Interviewer: The target is a DUF3168 domain-containing protein from Enterococcus, possibly just one domain of it. Its sequence is: MVKEPDQELYDEVFKICQDLGYSVFTYLPPDNTPYPFVYIGESQELPSATKSIIVGTIQLSVHIYGLHTKRKQVSDMKGAIMQELRKFRQSKSFNWKILNNNTQPQMLQDTTTNTALWHCVIPLEMRFY

The binder is an antibody Fv with a heavy chain (HC) and a light chain (LC), starting as: VH: EVQLVESGGGLVQPGGSLRLSCAASGFTFSKYQMSWVRQAPGKGLEWVSVIYTGDQTYYADSVKGRFTISRHNSKNTLYLQMNSLRAEDTAVYYCARGSQIFGVWGQGTTVTVSS VL: DIVMTQSPSFLSASVGDRVTITCRASQGIINGLAWYQQKPGKAPKLLIYAASILQSGVPSRFSGSGSGTEFTLTISSLQPEDFATYYCQQGYYLPYWTFGQGTKLEIK

Here is the predicted structure of the unmutated complex.
């Protein structure tokens, strides 16, 4: 069986956001897409082989975009997603632990478009084993 | 258990009005976008309307101007006010949770628009 | 407007068969596709989203594939309880959700 920890984490994060009822995208959606939505970015694996056991660390960015007038909405989504990510422990092939020191969400204002936005970045970092 | 229960369907004459309700339980209602989806007898699914947690609303072109989606968060209830009803509005109306993909559905309530 | 076209509209198959249903989008939707199962008199049930992610509680005999404009739902070994109508739905161009016309699956 081929084990793909980055794909499994990606799918579980997508599932978490979908189960919360959010609009979730794997690429940035069209410009007229209603806010708020979640975008799940590309992943990077930082492998650490010890004792013949497959272990490592996956970095995955989760993005929340919302209207500038709706800061509370974006902040509440961040809180809900973080709460579920902190509970997440297991995918099909791997066990997972969030690295809290490295996973620090950041709220940013984005005024570079015609629509002023709140942009929350969750730089998720999770160890698998 | 997450549950959605629709009510308020019935028989109404063309040009009439009807208000549908959807009672939610088993989850924090105010944190979820909510939608209405309908199905005419013997036909497929048609999205009708969505309301976001920030109260942004959107409507299918076929109902825009006639239907109004709303919510009452402290009562865990979603509403659909349907005005100027037409025969083509005859359908089962489902309450659904989500703004993109509908993972939780109610049982539906039947609206019949007939003379 | 995104038109979702399913084929076939009607399918008859035997228990144990491998069944494939196709959904075509009128323009590219990347992986923004969901599949639903609906039994007579019941609400739809989500099976697959993001083209290939299986909803919790859905049997592993169901799988989805595809991207862009062409998508498939596969049932690897048809069971008697899989008699239903199946709908695809695009979720990339929001807020205008569109569903395919449905594929009715009968068990011989």
């Amino acid at each position: 069986m081929v084990k793909e920890p980055d794909q499994e984490l990606y799918d579980e994060v997508f599932k978490i956001c979908q189960d919360l009822g959010y609009s979730v995208f794997t690429y940035l959606p069209p410009d007229n897409t209603p806010y708020p939505f979640v975008y799940i970015g590309e992943s990077q694996e930082l492998p650490s082989a010890t004792k013949s056991i497959i272990v490592g660390t996956i970095q995955l960015s989760v993005h929340i975009y919302g209207l500038h007038t709706k800061r509370k909405q974006v902040s509440d989504m961040k809180g809900a997603i973080m709460q579920e990510l902190r509970k997440f422990r297991q995918s099909k092939s791997f066990n997972w632990k969030i690295l809290n020191n490295n996973t620090q969400p950041q709220m940013l204002q984005d005024t570079t478009t015609n629509t002023a936005l709140w942009h929350c970045v969750i730089p998720l970092e999770m160890r698998f084993y | 258990e997450v549950q959605l229960v629709e009510s308020g369907g019935g028989l109404v004459q063309p040009g009439g009005s009807l208000r549908l309700s959807c009672a939610a339980s088993g989850f924090t209602f105010s944190k979820y976008q909510m939608s209405w989806v309908r199905q005419a007898p013997g036909k497929g699914l048609e999205w009708v309307s969505v309301i976001y947690t920030g109260d942004q609303t959107y409507y299918a072109d076929s109902v825009k101007g006639r239907f109004t989606i709303s919510r009452h968060n402290s009562k865990n209830t979603l509403y659909l006010q349907m005005n100027s009803l037409r025969a083509e509005d005859t359908a089962v109306y489902y309450c659904a949770r989500g703004s993109q993909i509908f993972g939780v559905w109610g049982q539906g309530t039947t609206v019949t628009v007939s003379s | 407007d995104i038109v979702m076209t399913q084929s076939p509209s009607f399918l008859s198959a035997s228990v144990g068969d491998r069944v494939t249903i196709t959904c075509r989008a009128s323009q590219g939707i990347i992986n923004g596709l969901a599949w639903y199962q609906q039994k007579p008199g019941k609400a739809p049930k989500l099976l697959i989203y993001a083209a290939s992610i299986l909803q919790s509680g859905v049997p592993s005999r169901f799988s989805g594939s595809g991207s862009g404009t062409e998508f498939t739902l596969t049932i690897s070994s048809l069971q008697p309880e899989d008699f239903a109508t199946y709908y695809c739905q695009q979720g990339y161009y929001l807020p205008y959700w569109t569903f395919g016309q449905g594929t009715k699956l009968e068990i011989k």

Where does it sit?

Designer: Mainly on the target's loop from Gly21 to Pro36, a helix bearing Asp11, Phe14 and Gln18, and a patch around Gln73. Numbering is sequential along each chain, with no antibody scheme. Every structure and effect on binding here is computed rather than measured.

Interviewer: What happens in the first trial, LC G32L?

Designer: It is predicted to impair binding severely. LC Gly32, in CDR-L1, has no stable target contact, and with leucine the binder cannot be placed reliably. The added bulk may be hard to accommodate in this version of the binder, but the contacts do not establish a cause.

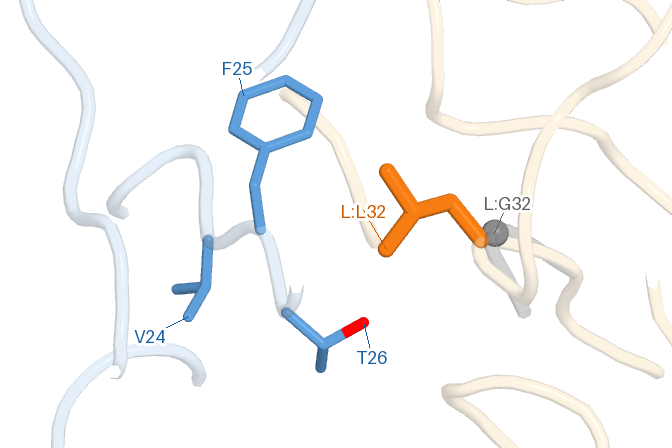
LC G32L, with the old residue in gray, the new side chain in orange, and target Val24, Phe25 and Thr26 in blue. Here and below, any dashes link polar atoms that lie close in one sampled model; some don't hold up in repeat predictions, and the text doesn't count them.

Interviewer: And LC I30L, in the same loop?

Designer: It scores far below the starting design. LC Ile30 rests against target Tyr27, whereas the leucine variant has no dependable pose. The two side chains are equal in size, so their different branching may matter.

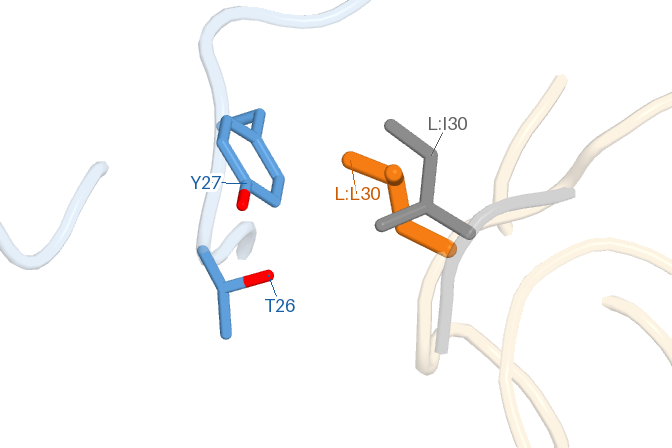
LC I30L, laid onto the earlier design's pose, with target Thr26 and Tyr27.

Interviewer: What does HC S99A do?

Designer: Computed binding is about unchanged, so the starting design stays. In CDR-H3, HC Ser99 hydrogen-bonds to target Ser23 and to the backbone of Gly21 and Ser23. Alanine only grazes those residues, which suggests the bonds add little net benefit, perhaps because water can satisfy the same groups.

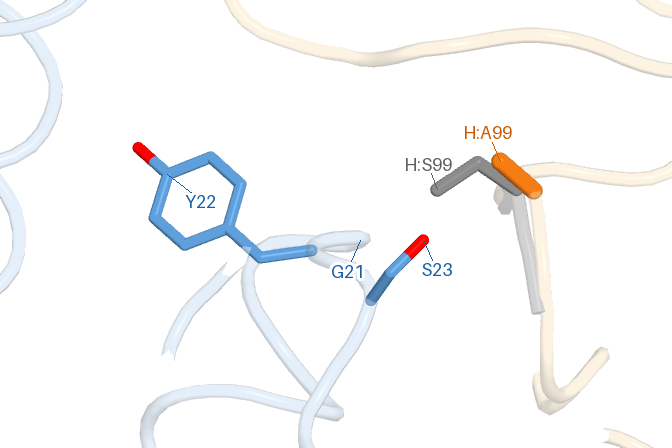
HC S99A with target Gly21, Tyr22 and Ser23.

Interviewer: How about LC I30Y?

Designer: It is predicted to improve binding and becomes the best design so far. Like isoleucine, LC Tyr30 lies against target Tyr27. The partner is the same, but an aromatic ring plausibly offers it a broader, better-matched surface.

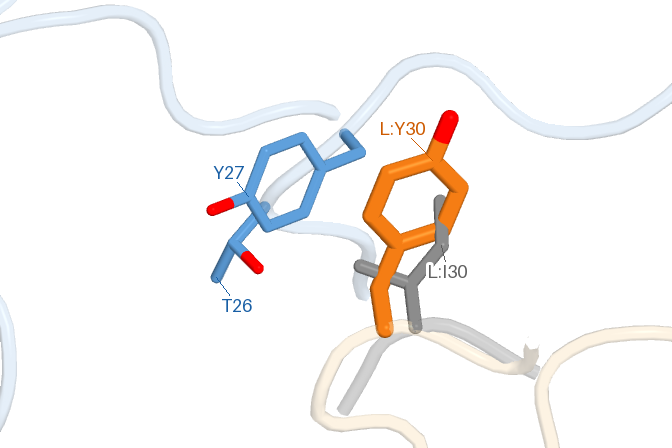
LC I30Y with target Thr26 and Tyr27.

Interviewer: On that background, what does LC Y92E give?

Designer: A large predicted loss. LC Tyr92, in CDR-L3, nestles against target Phe25, Pro29 and Pro30 and hydrogen-bonds to the backbone of Leu28. With glutamate, no trustworthy pose emerges. A charged side chain is probably a poor substitute for a ring on this nonpolar patch.

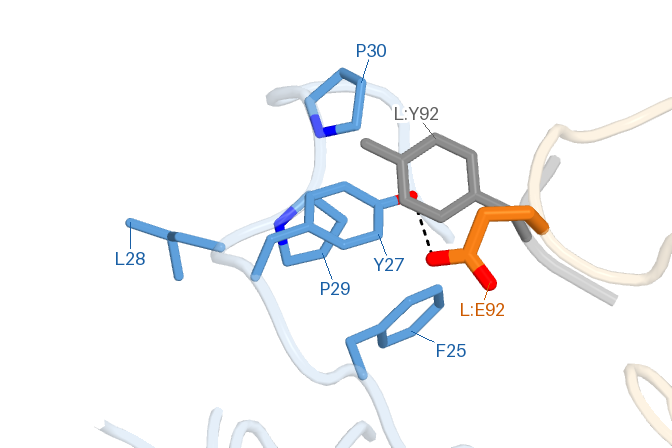
LC Y92E with target Phe25, Tyr27, Leu28, Pro29 and Pro30.

Interviewer: And LC Y30V?

Designer: Computed binding goes down, so tyrosine stays. Valine still touches target Tyr27, but presumably covers less of its ring. Elsewhere, HC Gln56 gains a hydrogen bond to target Gln73 and HC Tyr32 loses contact with target Gly21, so the effect may not be purely local.

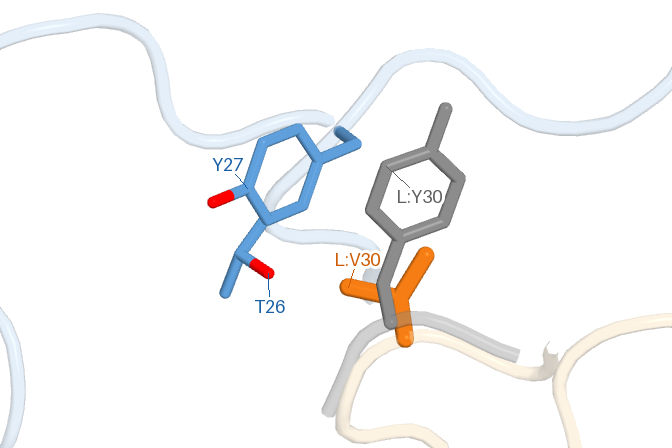
LC Y30V with target Thr26 and Tyr27.

Interviewer: How does HC S99I fare?

Designer: It is computed to be unfavorable. Serine's hydrogen bond to target Ser23 gives way to a glancing contact, although LC Asn31 gains packing against target Thr26. Since alanine gives up that bond without evident cost, isoleucine's branched bulk is the likelier problem.

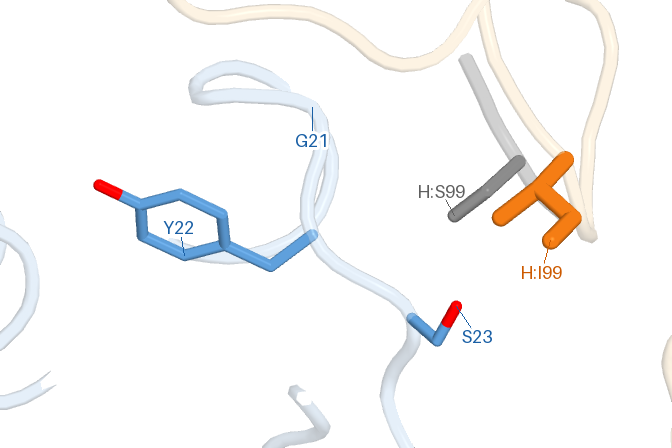
HC S99I with target Gly21, Tyr22 and Ser23.

Interviewer: What about LC I53L?

Designer: Computed binding goes up, and the mutation joins LC I30Y in the best design so far. At this CDR-L2 position, both side chains lean on Asp11 and Phe14 of the target helix. Leucine may fit that surface more comfortably, though the unchanged partners do not explain the gain.

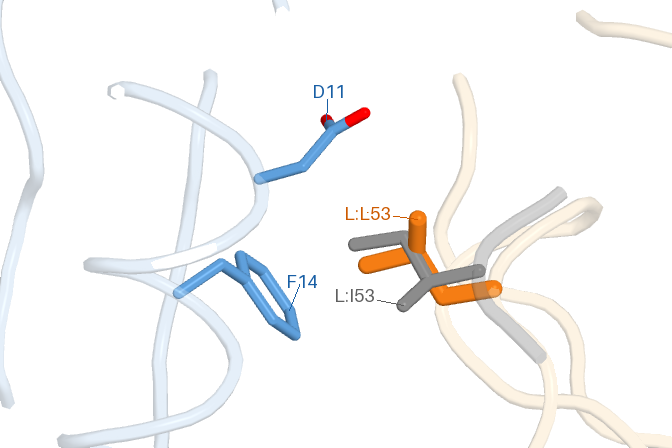
LC I53L with target Asp11 and Phe14.

Interviewer: What comes of LC P95I?

Designer: It scores far below the best design so far. LC Pro95 sits against target Pro34, and with isoleucine the binder's placement becomes uncertain. Proline restricts the backbone, so it may hold CDR-L3 in shape as well as supplying a contact.

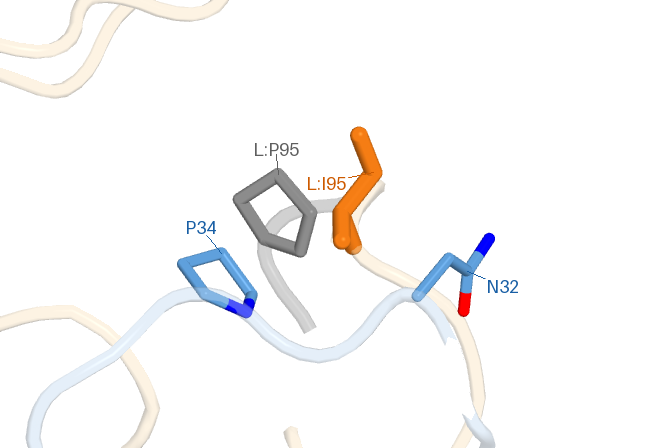
LC P95I, laid onto the earlier design's pose, with target Asn32 and Pro34.

Interviewer: And HC Q33K?

Designer: It is predicted to impair binding. HC Gln33, in CDR-H1, only brushes target Gly21 and Pro36. Lysine makes a hydrogen bond to target Ser23, while one between LC Ser56 and target Lys15 disappears. The new bond may not repay that loss or the cost of partly burying a charge.

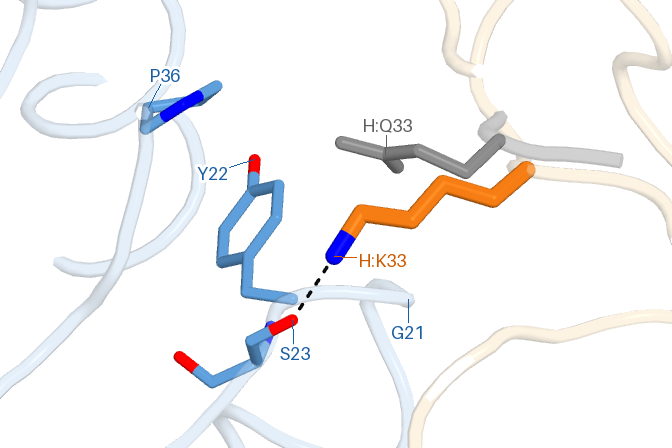
HC Q33K with target Gly21, Tyr22, Ser23 and Pro36.

Interviewer: What does LC W97V do?

Designer: It brings a predicted gain and is carried forward. Neither tryptophan nor valine at this CDR-L3 position keeps a contact with the target, so direct interactions offer no explanation. A smaller residue might let the neighboring loops settle differently.

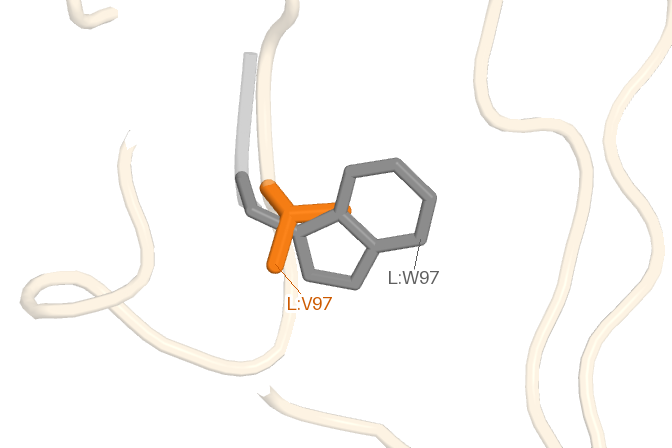
LC W97V, with no target residue near enough to be drawn.

Interviewer: How about LC L53D?

Designer: It is computed to be unfavorable. Leucine's packing against target Asp11 and Phe14 is replaced by a negative charge close to Asp11. Repulsion and lost nonpolar contact probably outweigh a new contact between HC Tyr32 and target Asp19.

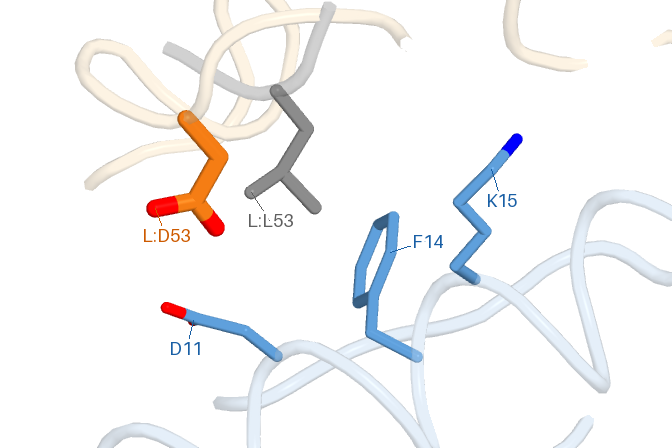
LC L53D with target Asp11, Phe14 and Lys15.

Interviewer: What does LC G32L do on the current background?

Designer: It scores about level with the best design so far and is not kept. Where glycine has no lasting contact, leucine now reaches target Phe14 and Phe25, while LC Tyr49 loses contact with target Gln18. These changes may cancel. The contrast with the first trial suggests that LC I30Y/I53L/W97V makes leucine tolerable, though no single mutation can be credited.

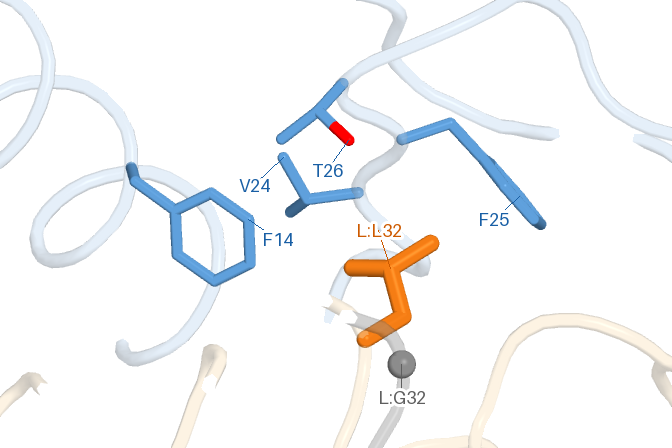
LC G32L with target Phe14, Val24, Phe25 and Thr26.

Interviewer: And HC Y58D?

Designer: Computed binding goes down. HC Tyr58, in CDR-H2, lies against target Pro34, which aspartate hardly reaches. HC Tyr52 shifts from target Pro34 to Pro36, and HC Gln56 gains packing with target Lys70 and a hydrogen bond to Gln73. Meanwhile, HC Tyr32 loses target Gly21 and LC Leu53 loses target Phe14. The ring seems to help seat the wider interface.

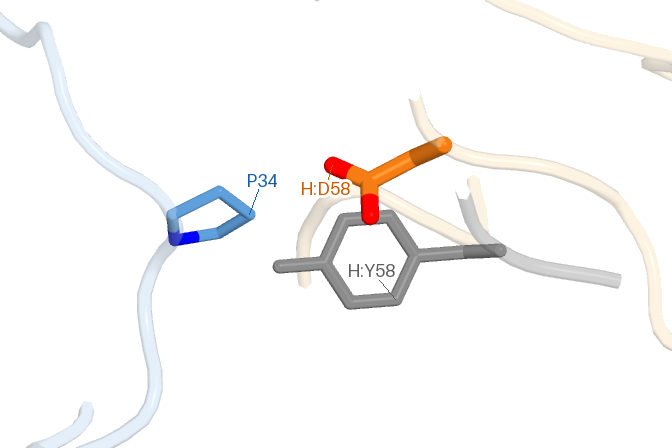
HC Y58D with target Pro34.

Interviewer: Which design is best overall?

Designer: The one carrying LC I30Y/I53L/W97V, which scores far above the start and has a confidently predicted interface. Its sequence is: VH: EVQLVESGGGLVQPGGSLRLSCAASGFTFSKYQMSWVRQAPGKGLEWVSVIYTGDQTYYADSVKGRFTISRHNSKNTLYLQMNSLRAEDTAVYYCARGSQIFGVWGQGTTVTVSS VL: DIVMTQSPSFLSASVGDRVTITCRASQGIYNGLAWYQQKPGKAPKLLIYAASLLQSGVPSRFSGSGSGTEFTLTISSLQPEDFATYYCQQGYYLPYVTFGQGTKLEIK

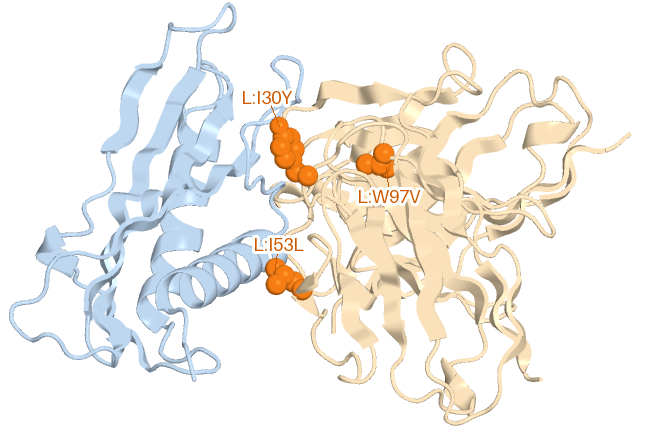
The whole final complex, with the target in pale blue, the binder in pale orange and the LC I30Y/I53L/W97V side chains as orange spheres.

Interviewer: So what does this target want from a binder?

Designer: The predictions favor rings against its loop: LC Tyr30 on target Tyr27, LC Tyr92 on target Phe25, Pro29 and Pro30, and both LC Pro95 and HC Tyr58 on target Pro34. Against the helix at Asp11 and Phe14, they favor leucine at LC position 53. They also prefer a small residue at HC position 99, and valine over tryptophan at LC position 97.

Polar contacts complete the modelled interface, including HC Lys31 with target Asp76, HC Thr53 with target Gln73, and HC Gln100 with target Gln18, though no trial tests them.

The predictions argue against acidic replacements at LC positions 53 and 92 or HC position 58, lysine at HC position 33, and leucine or valine at LC position 30. An extra contact is no guarantee of a predicted gain, and even a swap between isoleucine and leucine needs judging position by position.